# Side-chain swaps in a minibinder against a bacterial response regulatory domain-containing protein

Target sequence: MVQSSFTTLKTINALTMNTKKKIVIVDDDIDIINVVEAILTAKGYEVLSASDKKQGIELLKKERPDLAILDVMMTTHFEGFELAKEIIDDPELKDMPVIIQTSIDVLTTTKPSVQAMAREFRKDPAYSDLRVILVKDMVTGNAGVDYLNENDESIWFPVNAFVRKPVSANVLIPEIEKQLADKNEL

Starting minibinder sequence: QFVPPEDLSPSFRRVYDRLMARLEERRARAREKGKPFRPFLAAAVDEENGTVQLFAVSEKGIKIRRVN

The two are predicted to dock like this:
């Protein structure tokens, strides 16, 4: 009885989508978590959530999900970025795709010197509040975060994608599908 | 090393005009909500020749620099 139930579930997954995927969301806003969970569950994903960096990293290490969605606008503006950097620095998590969910404008560019020039603007007092620069390189497809840490040092790290708030299924689902497909090719 | 707005090509001029509209909108929102204006950056490319310009938007205006 139990064996046939497991077989039926696996057969359904093979017919309608790839293997059921597990997604972790880290966001301190319960309304955002509920919206994203509803979107992803409707598409057949298993969804788990955490509300801060500490719970987030613990959950990621425990569950080893197929993808993480991180909010950079958590309690502190550094917390989501610090979590993303911890993921990249962890040999067991670094290959997991990370999508940044944000309201921050993304600087799209075709030239790598744009980031260096953007950092120079932070030295101008009119732009000293430009603490986070999100970069998407349109030639390579690479995306990343450049932020000022608490010591006013510029820190760069890559991410897989950005998704603008407010989040809709029309944007989120295709991006998740793309990131999961790209990971399988490596 | 900045580019004066009067020297912009027609395609970059359209980008400048859209960013100026966003600047005015953010100024109004900052005054209404009593929050600091948040500066932002945009890059644009001229697809005909591949040149790139960086537009830096602050409460004081828009600075434009050519990217090599």
């Amino acid at each position: 009885m139990v064996q046939s139930s497991f077989t039926t579930l696996k057969t359904i997954n093979a017919l309608t989508m790839n293997t059921k995927k597990k997604i972790v969301i880290v966001d301190d806003d319960i309304d955002i978590i509920n919206v994203v969970e509803a979107i992803l569950t409707a598409k057949g994903y298993e969804v788990l959530s955490a509300s801060d960096k500490k719970q987030g990293i613990e959950l990621l290490k425990k569950e080893r999900p197929d993808l993480a969605i991180l909010d950079v606008m958590m309690t502190t503006h550094f917390e989501g970025f610090e979590l993303a950097k911890e993921i990249i620095d962890d040999p067991e998590l670094k290959d997991m795709p990370v999508i940044i969910q944000t309201s921050i404008d993304v600087l799209t560019t075709t030239k790598p010197s744009v980031q260096a020039m953007a950092r120079e603007f932070r030295k101008d007092p009119a732009y000293s509040d430009l603490r986070v620069i999100l970069v998407k390189d349109m030639v390579t497809g690479n995306a990343g975060v450049d932020y000022l840490n608490e010591n006013d040092e510029s820190i760069w790290f890559p991410v897989n994608a950005f998704v603008r708030k407010p989040v809709s299924a029309n944007v989120l689902i295709p991006e998740i599908e793309k990131q999961l497909a790209d990971k399988n090719e490596l | 090393q900045f580019v004066p707005p009067e020297d912009l090509s027609p395609s970059f001029r359209r980008v400048y005009d859209r960013l100026m509209a966003r600047l005015e909108e953010r100024r109004a929102r900052a005054r209404e909500k009593g929050k600091p204006f948040r500066p932002f950056l945009a890059a644009a490319v001229d697809e005909e020749n591949g040149t790139v310009q960086l537009f830096a938007v602050s409460e004081k205006g828009i600075k434009i620099r050519r990217v090599n």

The site centres on a helical face of the target bearing Val114, Met117, Ala118, Glu120 and Phe121. It is bordered by a strand (Leu107 to Thr109) and by loops carrying Asp105, Lys111, Asp124, Tyr127, Asp129 and Leu130. The binder has 68 residues, so every residue numbered above 100 belongs to the target.

The starting binder lays Leu41, Leu54 and Ala56, all on strands, against the nonpolar part of this surface. Its Arg22 and Arg26 form salt bridges with Asp105, Lys63 with Asp124, and Arg65 with Glu120.

All structures and effects on binding described here are computed, and none is measured. Each candidate is built from and compared with the working design, the best so far, and its swaps are retained only if it ranks better.

## Leu54→Phe

This swap is predicted to improve binding. Leu54, on the binder's second strand, touches Met117 and Phe121, while phenylalanine also reaches Val114 and Ala118. The broader ring probably covers this hydrophobic helix face more fully. Nearby, Ala43 gains contact with Val114, although Leu41 loses Leu107 and Val67 loses Ser113. Phe54 enters the working design.

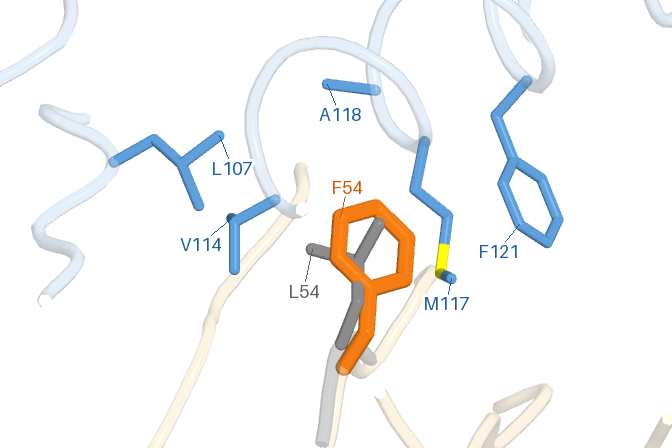
Leu54→Phe beside Val114, Met117, Ala118 and Phe121, with the old side chain gray, the new one orange and the target's residues blue. Each close-up shows one of several predicted models, with close polar atoms joined by dashes; the text counts only contacts that most of the models share.

## Ser58→Lys

The candidate ranks far worse. Ser58, further along the second strand, rests against Tyr127, but with lysine no reliable complex is modelled. A long, charged side chain may not fit where the small serine lies close to the target's loop.

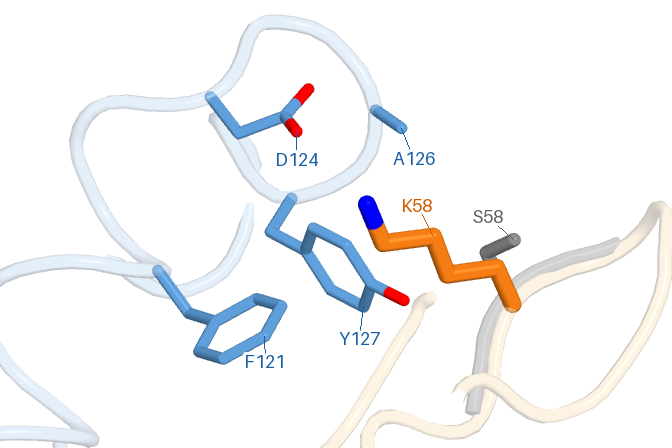
Ser58→Lys, laid onto the earlier pose, near Phe121, Asp124, Ala126 and Tyr127.

## Pro39→Asp/Ala43→Val

Together these swaps are predicted to impair binding severely. The binder's loop residue Pro39 lies against Tyr127, Asp129 and Leu130, and Ala43, on the first strand, against Val114. The candidate has no dependable pose. A carboxylate beside Asp129 could be repelled, but the two swaps cannot be separated here.

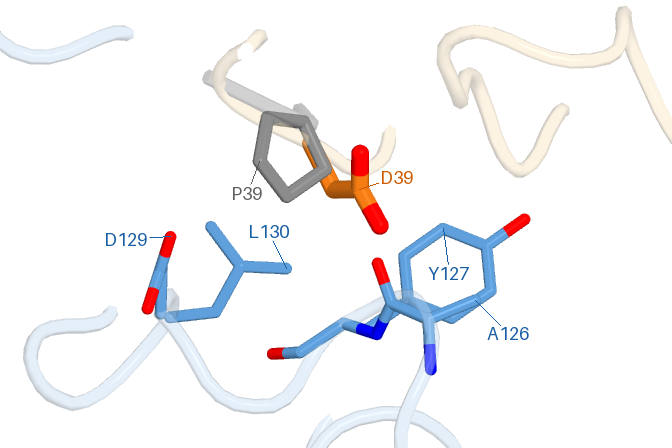
Pro39→Asp, laid onto the earlier pose, near Tyr127, Asp129 and Leu130.

## Ala43→Ser/Phe54→Gln

A large reduction in affinity is expected from this pair. Both original side chains touch Val114, and Phe54 also covers Met117, Ala118 and Phe121. With both made polar, the binder's placement becomes uncertain, plausibly because a hydroxyl and an amide are poor partners for a nonpolar surface.

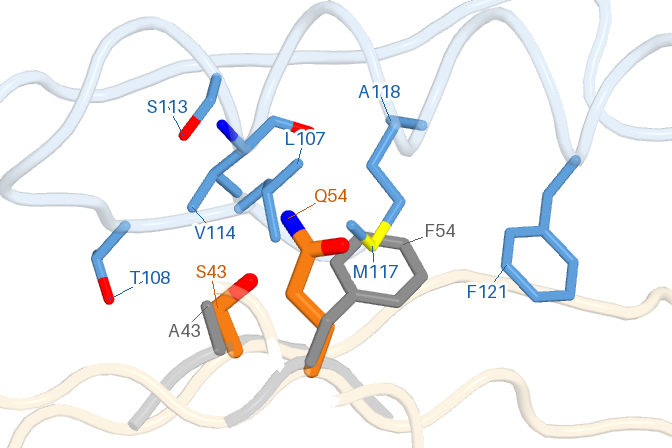
Ala43→Ser/Phe54→Gln, laid onto the earlier pose, near Leu107, Val114, Met117 and Phe121.

## Phe54→Lys/Arg65→Lys

This combination is predicted to be highly damaging. Phe54 and Arg65, the latter on the third strand, share contacts with Met117 and Phe121, and the double lysine variant yields no convincing complex. Burying a charge at position 54 is a likely cost, though the loss of arginine's flat guanidinium group may contribute.

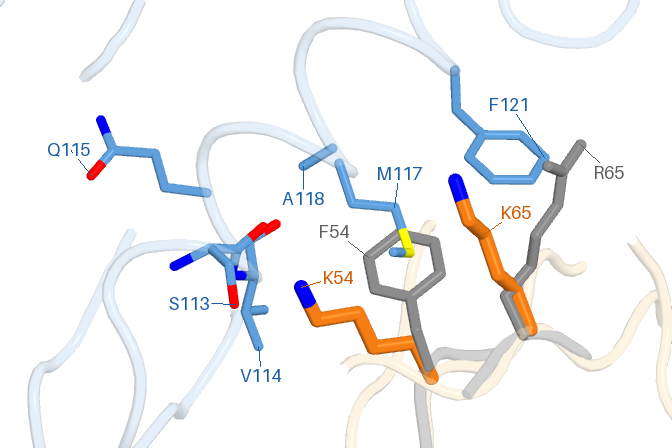
Phe54→Lys/Arg65→Lys, laid onto the earlier pose, near Val114, Met117, Ala118 and Phe121.

## Phe40→Tyr

Tyrosine at position 40 ranks worse. Phe40, on the first strand, lies against Asp105. An added hydroxyl might seem to suit an acidic neighbour, yet the variant cannot be placed with confidence, and the contacts do not explain why.

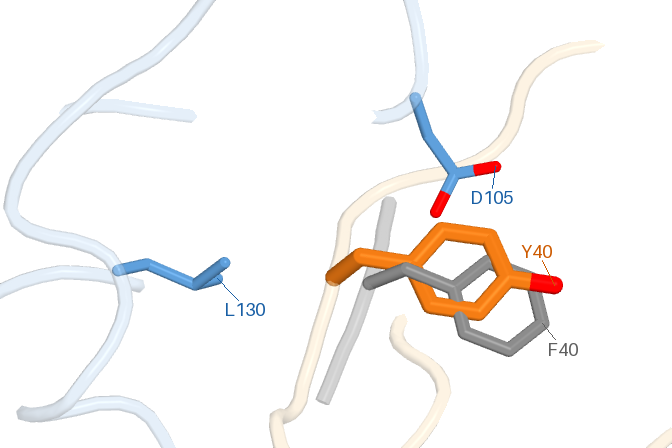
Phe40→Tyr, laid onto the earlier pose, near Asp105 and Leu130.

## Phe54→Tyr

The swap is predicted to impair binding greatly. Tyrosine keeps the ring that covers Val114, Met117, Ala118 and Phe121, but no trustworthy pose remains. Since only a hydroxyl is added, this spot probably lacks either room for it or a hydrogen-bonding partner.

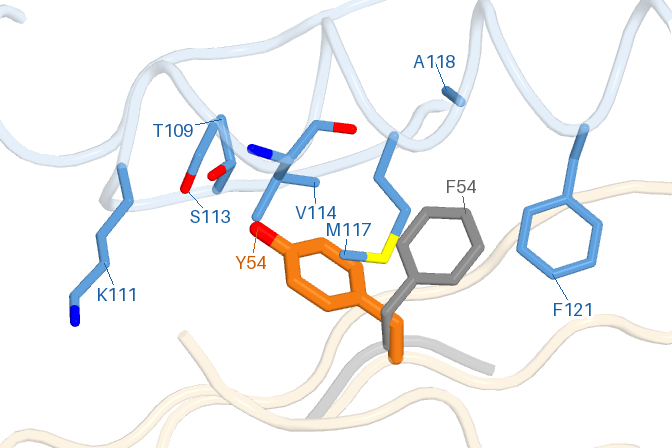
Phe54→Tyr, laid onto the earlier pose, near Val114, Met117, Ala118 and Phe121.

## Ala43→Val/Phe54→Tyr

This candidate ranks far worse than the working design. Both swaps alter side chains that meet Val114, and the modelled complex is unreliable. Tyr54 alone has a similar effect, so the result shows only that valine does not rescue it.

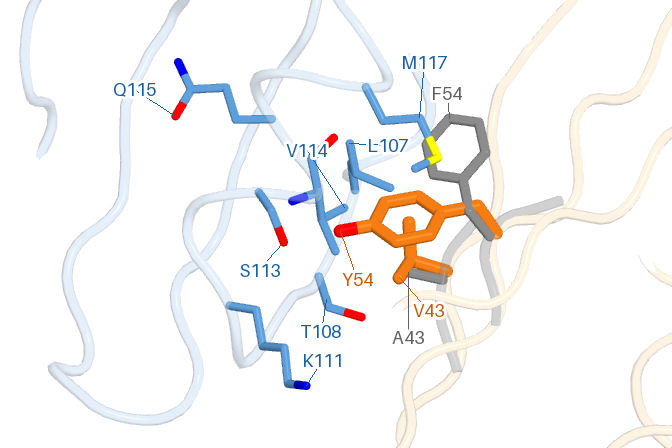
Ala43→Val/Phe54→Tyr, laid onto the earlier pose, near Leu107, Val114 and Met117.

## Ala43→Asp

Aspartate is predicted to be tolerated, with the ranking about unchanged. Where alanine touches only Val114, aspartate also meets Leu107 and Thr109 and forms a hydrogen bond with the latter. The new contacts may be offset by the cost of partly burying a charge. The working design keeps Ala43.

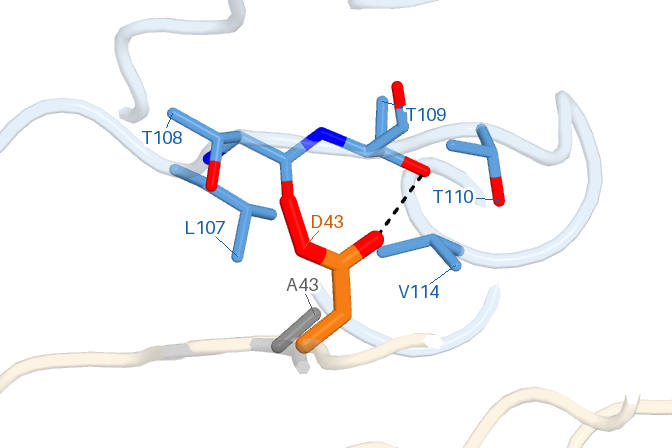
Ala43→Asp beside Leu107, Thr109 and Val114.

## Phe54→Ala

Alanine here is expected to reduce affinity sharply. A methyl group cannot span Val114, Met117, Ala118 and Phe121 as the ring does, and the binder finds no well-defined position. Together with the tyrosine result, this suggests that position 54 needs both bulk and a wholly nonpolar side chain.

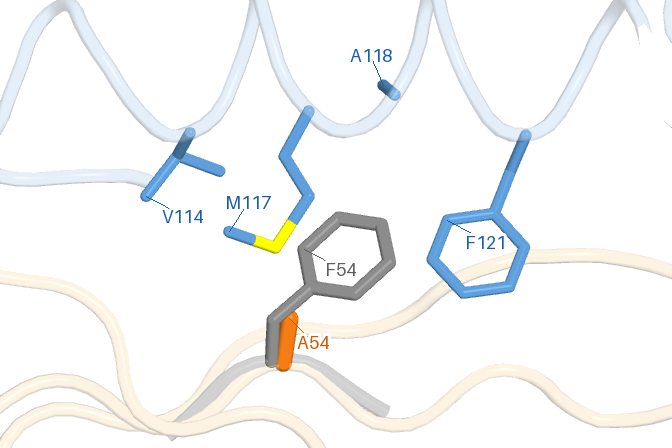
Phe54→Ala, laid onto the earlier pose, facing Val114, Met117, Ala118 and Phe121.

## Ala42→Phe/Val52→Glu

The pair is predicted to be advantageous. Val52, on the second strand, leans on Lys111, whereas glutamate lies against Thr109 and makes hydrogen bonds to Thr109 and Thr110, including the latter's backbone. Position 42 only grazes Leu107 with either side chain. Elsewhere, Arg65 regains its starting salt bridge with Glu120, and Ala43 loses Val114.

A carboxylate suits this threonine-rich edge, making Glu52 the likelier contributor, although neither swap is tested alone. Both join the working design.

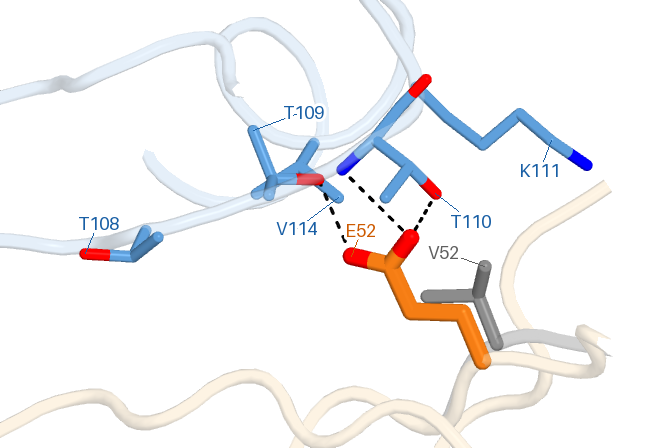
Val52→Glu beside Thr109, Thr110 and Lys111.

## Ala56→Gln/Arg65→Lys

These swaps are predicted to be severely damaging. Ala56, on the second strand, sits against Phe121 and Tyr127 and forms a backbone hydrogen bond with the tyrosine. Arg65 lies on Met117 and Phe121 while pairing with Glu120. The candidate lacks a credible pose. Glutamine may crowd the close approach to the two rings, and lysine may replace arginine imperfectly, but their shares are unknown.

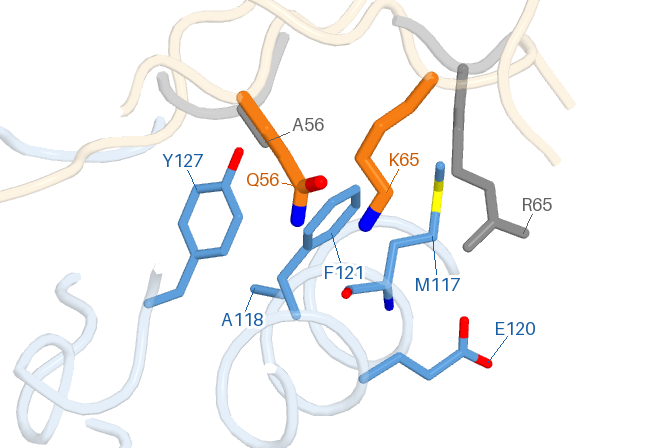
Ala56→Gln/Arg65→Lys, laid onto the earlier pose, near Met117, Glu120, Phe121 and Tyr127.

## Arg26→Ala/Phe37→Leu

The candidate ranks much worse. Arg26, on the binder's helix, forms a salt bridge with Asp105, and the loop residue Phe37 just brushes Asp129. Neither replacement keeps a stable target contact. The binder shifts, bringing Leu41 onto Ile133 and separating Arg65 from Glu120. The lost salt bridges could account for the decline, though Phe37 may also support the binder's own fold.

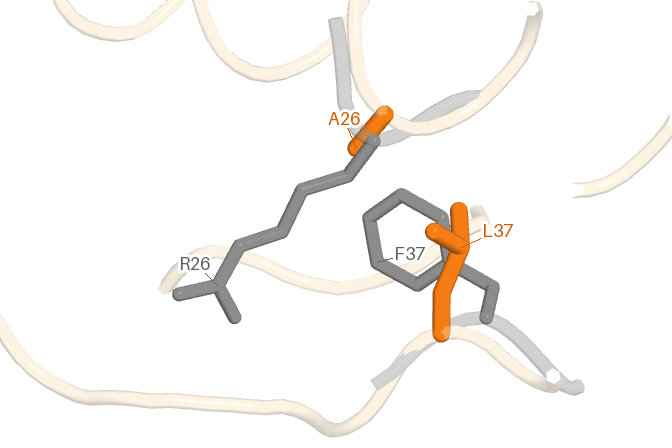
Arg26→Ala/Phe37→Leu, with the old binder laid onto the new pose and no target residue close enough to draw.

## Arg38→Glu

Reversing this charge is predicted to leave binding essentially unchanged. Neither side chain at this loop position engages the target consistently, which probably explains the tolerance. Leu41 picks up a contact with Tyr127, but the swap is not retained.

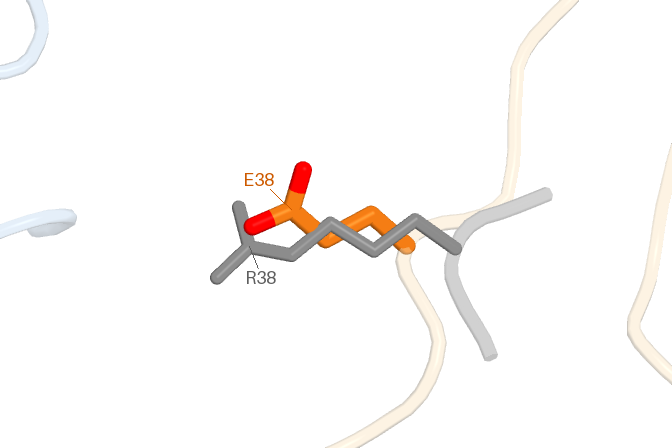
Arg38→Glu, with no target residue close enough to draw.

## Ala43→Met/Phe54→Ser

Affinity is expected to fall steeply with this pair. Ala43 now only skims Leu107 and Thr108, while Phe54 still covers the target's helix. No secure pose is found for the variant. Serine, like alanine, probably leaves the hydrophobic patch uncovered, and methionine at position 43 does not compensate.

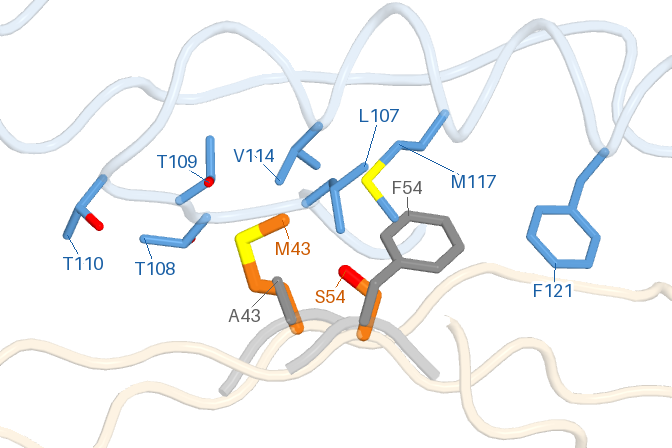
Ala43→Met/Phe54→Ser, laid onto the earlier pose, near Leu107, Val114, Met117 and Phe121.

## Pro39→Phe

Phenylalanine is predicted to impair binding substantially. It keeps proline's contacts with Tyr127 and Asp129 and adds Leu130, while Leu41 gains Tyr127 and Ala43 gains Val114. These added contacts do not explain the decline. Proline may matter because it restrains the binder's loop, a role that neither phenylalanine nor aspartate could fill.

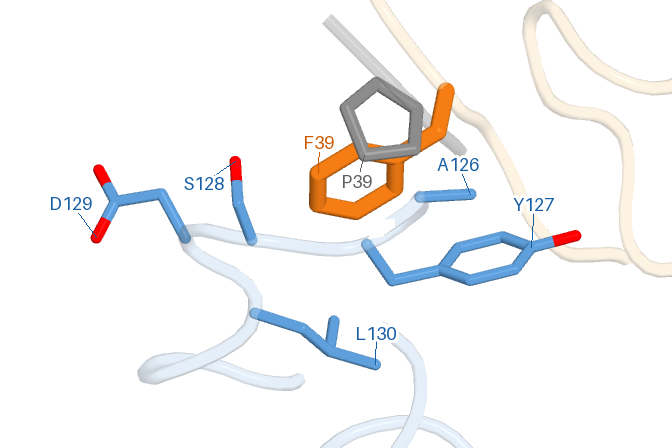
Pro39→Phe beside Tyr127, Asp129 and Leu130.

## Leu41→His/Ala43→Ser

This pair ranks worse. Leu41, on the first strand, normally rests on Ala118 and Leu130, with Ala43 at the fringe of Leu107 and Thr108. The candidate adopts a different pose, in which His41 meets Pro166 and Ser43 forms hydrogen bonds with Ser168 and, backbone to backbone, with Val167 and Ala169. The more polar strand may be a poorer match for the original hydrophobic site.

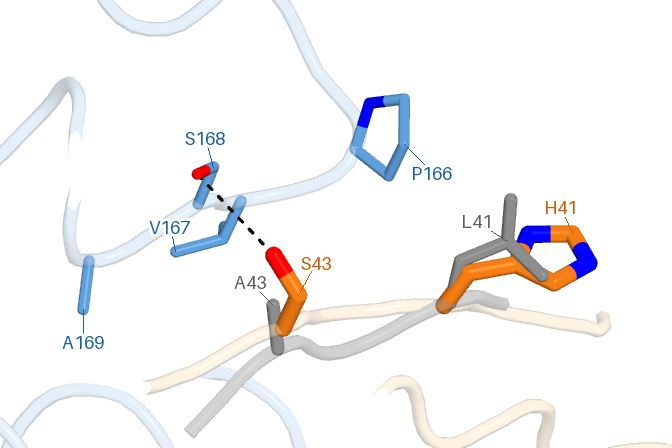
Leu41→His/Ala43→Ser, with the old binder laid onto the new pose, near Pro166, Val167, Ser168 and Ala169.

## Glu25→Arg/Ala43→Val

The two swaps are expected to enhance affinity. Position 25, on the binder's helix, makes no lasting target contact before or after. Valine at position 43 turns alanine's marginal contacts into packing against Leu107 and Val114, plausibly filling space between them. An indirect contribution from Arg25 cannot be excluded. The earlier candidates containing Val43 also carried Asp39 or Tyr54, which may have masked any benefit. Both swaps pass into the working design.

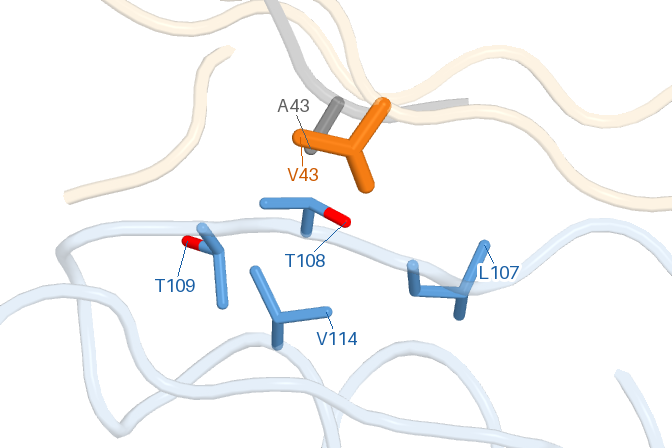
Ala43→Val beside Leu107, Thr109 and Val114.

## The resulting design

The best design overall carries Glu25→Arg/Ala42→Phe/Ala43→Val/Val52→Glu/Leu54→Phe. It ranks far better than the starting binder, and its interface is modelled with confidence.

Final sequence: QFVPPEDLSPSFRRVYDRLMARLERRRARAREKGKPFRPFLFVAVDEENGTEQFFAVSEKGIKIRRVN

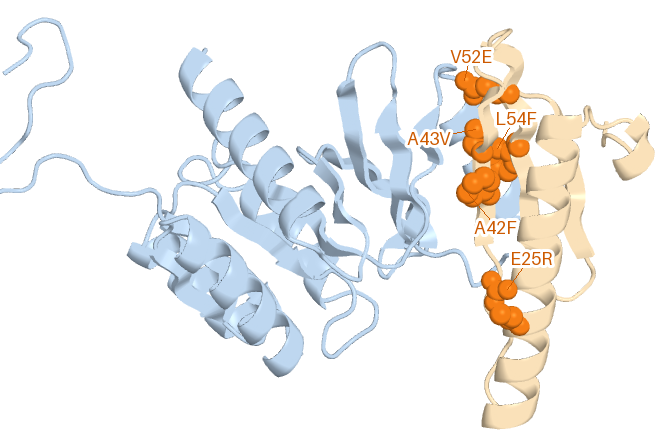
The final complex, with the target pale blue, the binder pale orange and the side chains that differ from the start as orange spheres.

## What the target asks of a binder

The predictions favor a nonpolar centre built around the binder's Phe54, which covers Val114, Met117, Ala118 and Phe121. Leucine serves less well there, and alanine, tyrosine and every combination with a polar replacement rank far worse. Leu41 extends this surface over Leu107, Ala118 and Leu130. Valine at position 43 appears a good fit between Leu107 and Val114, although that position also tolerates aspartate.

Toward the target's Tyr127, the predictions favor compact residues: Pro39, Ala56 and Ser58. At the rim they favor polar partners, with Glu52 bonding to Thr109 and Thr110, and Arg22, Lys63 and Arg65 pairing with Asp105, Asp124 and Glu120, respectively. Arg26 and Arg65 seem worth keeping, though each is replaced only alongside another swap and Arg26's salt bridge is not among the final contacts.

The changes to avoid, on these predictions, are polarity or lost bulk at position 54, a hydroxyl on Phe40, lysine at position 58 and replacement of Pro39, even by a residue that touches more of the target.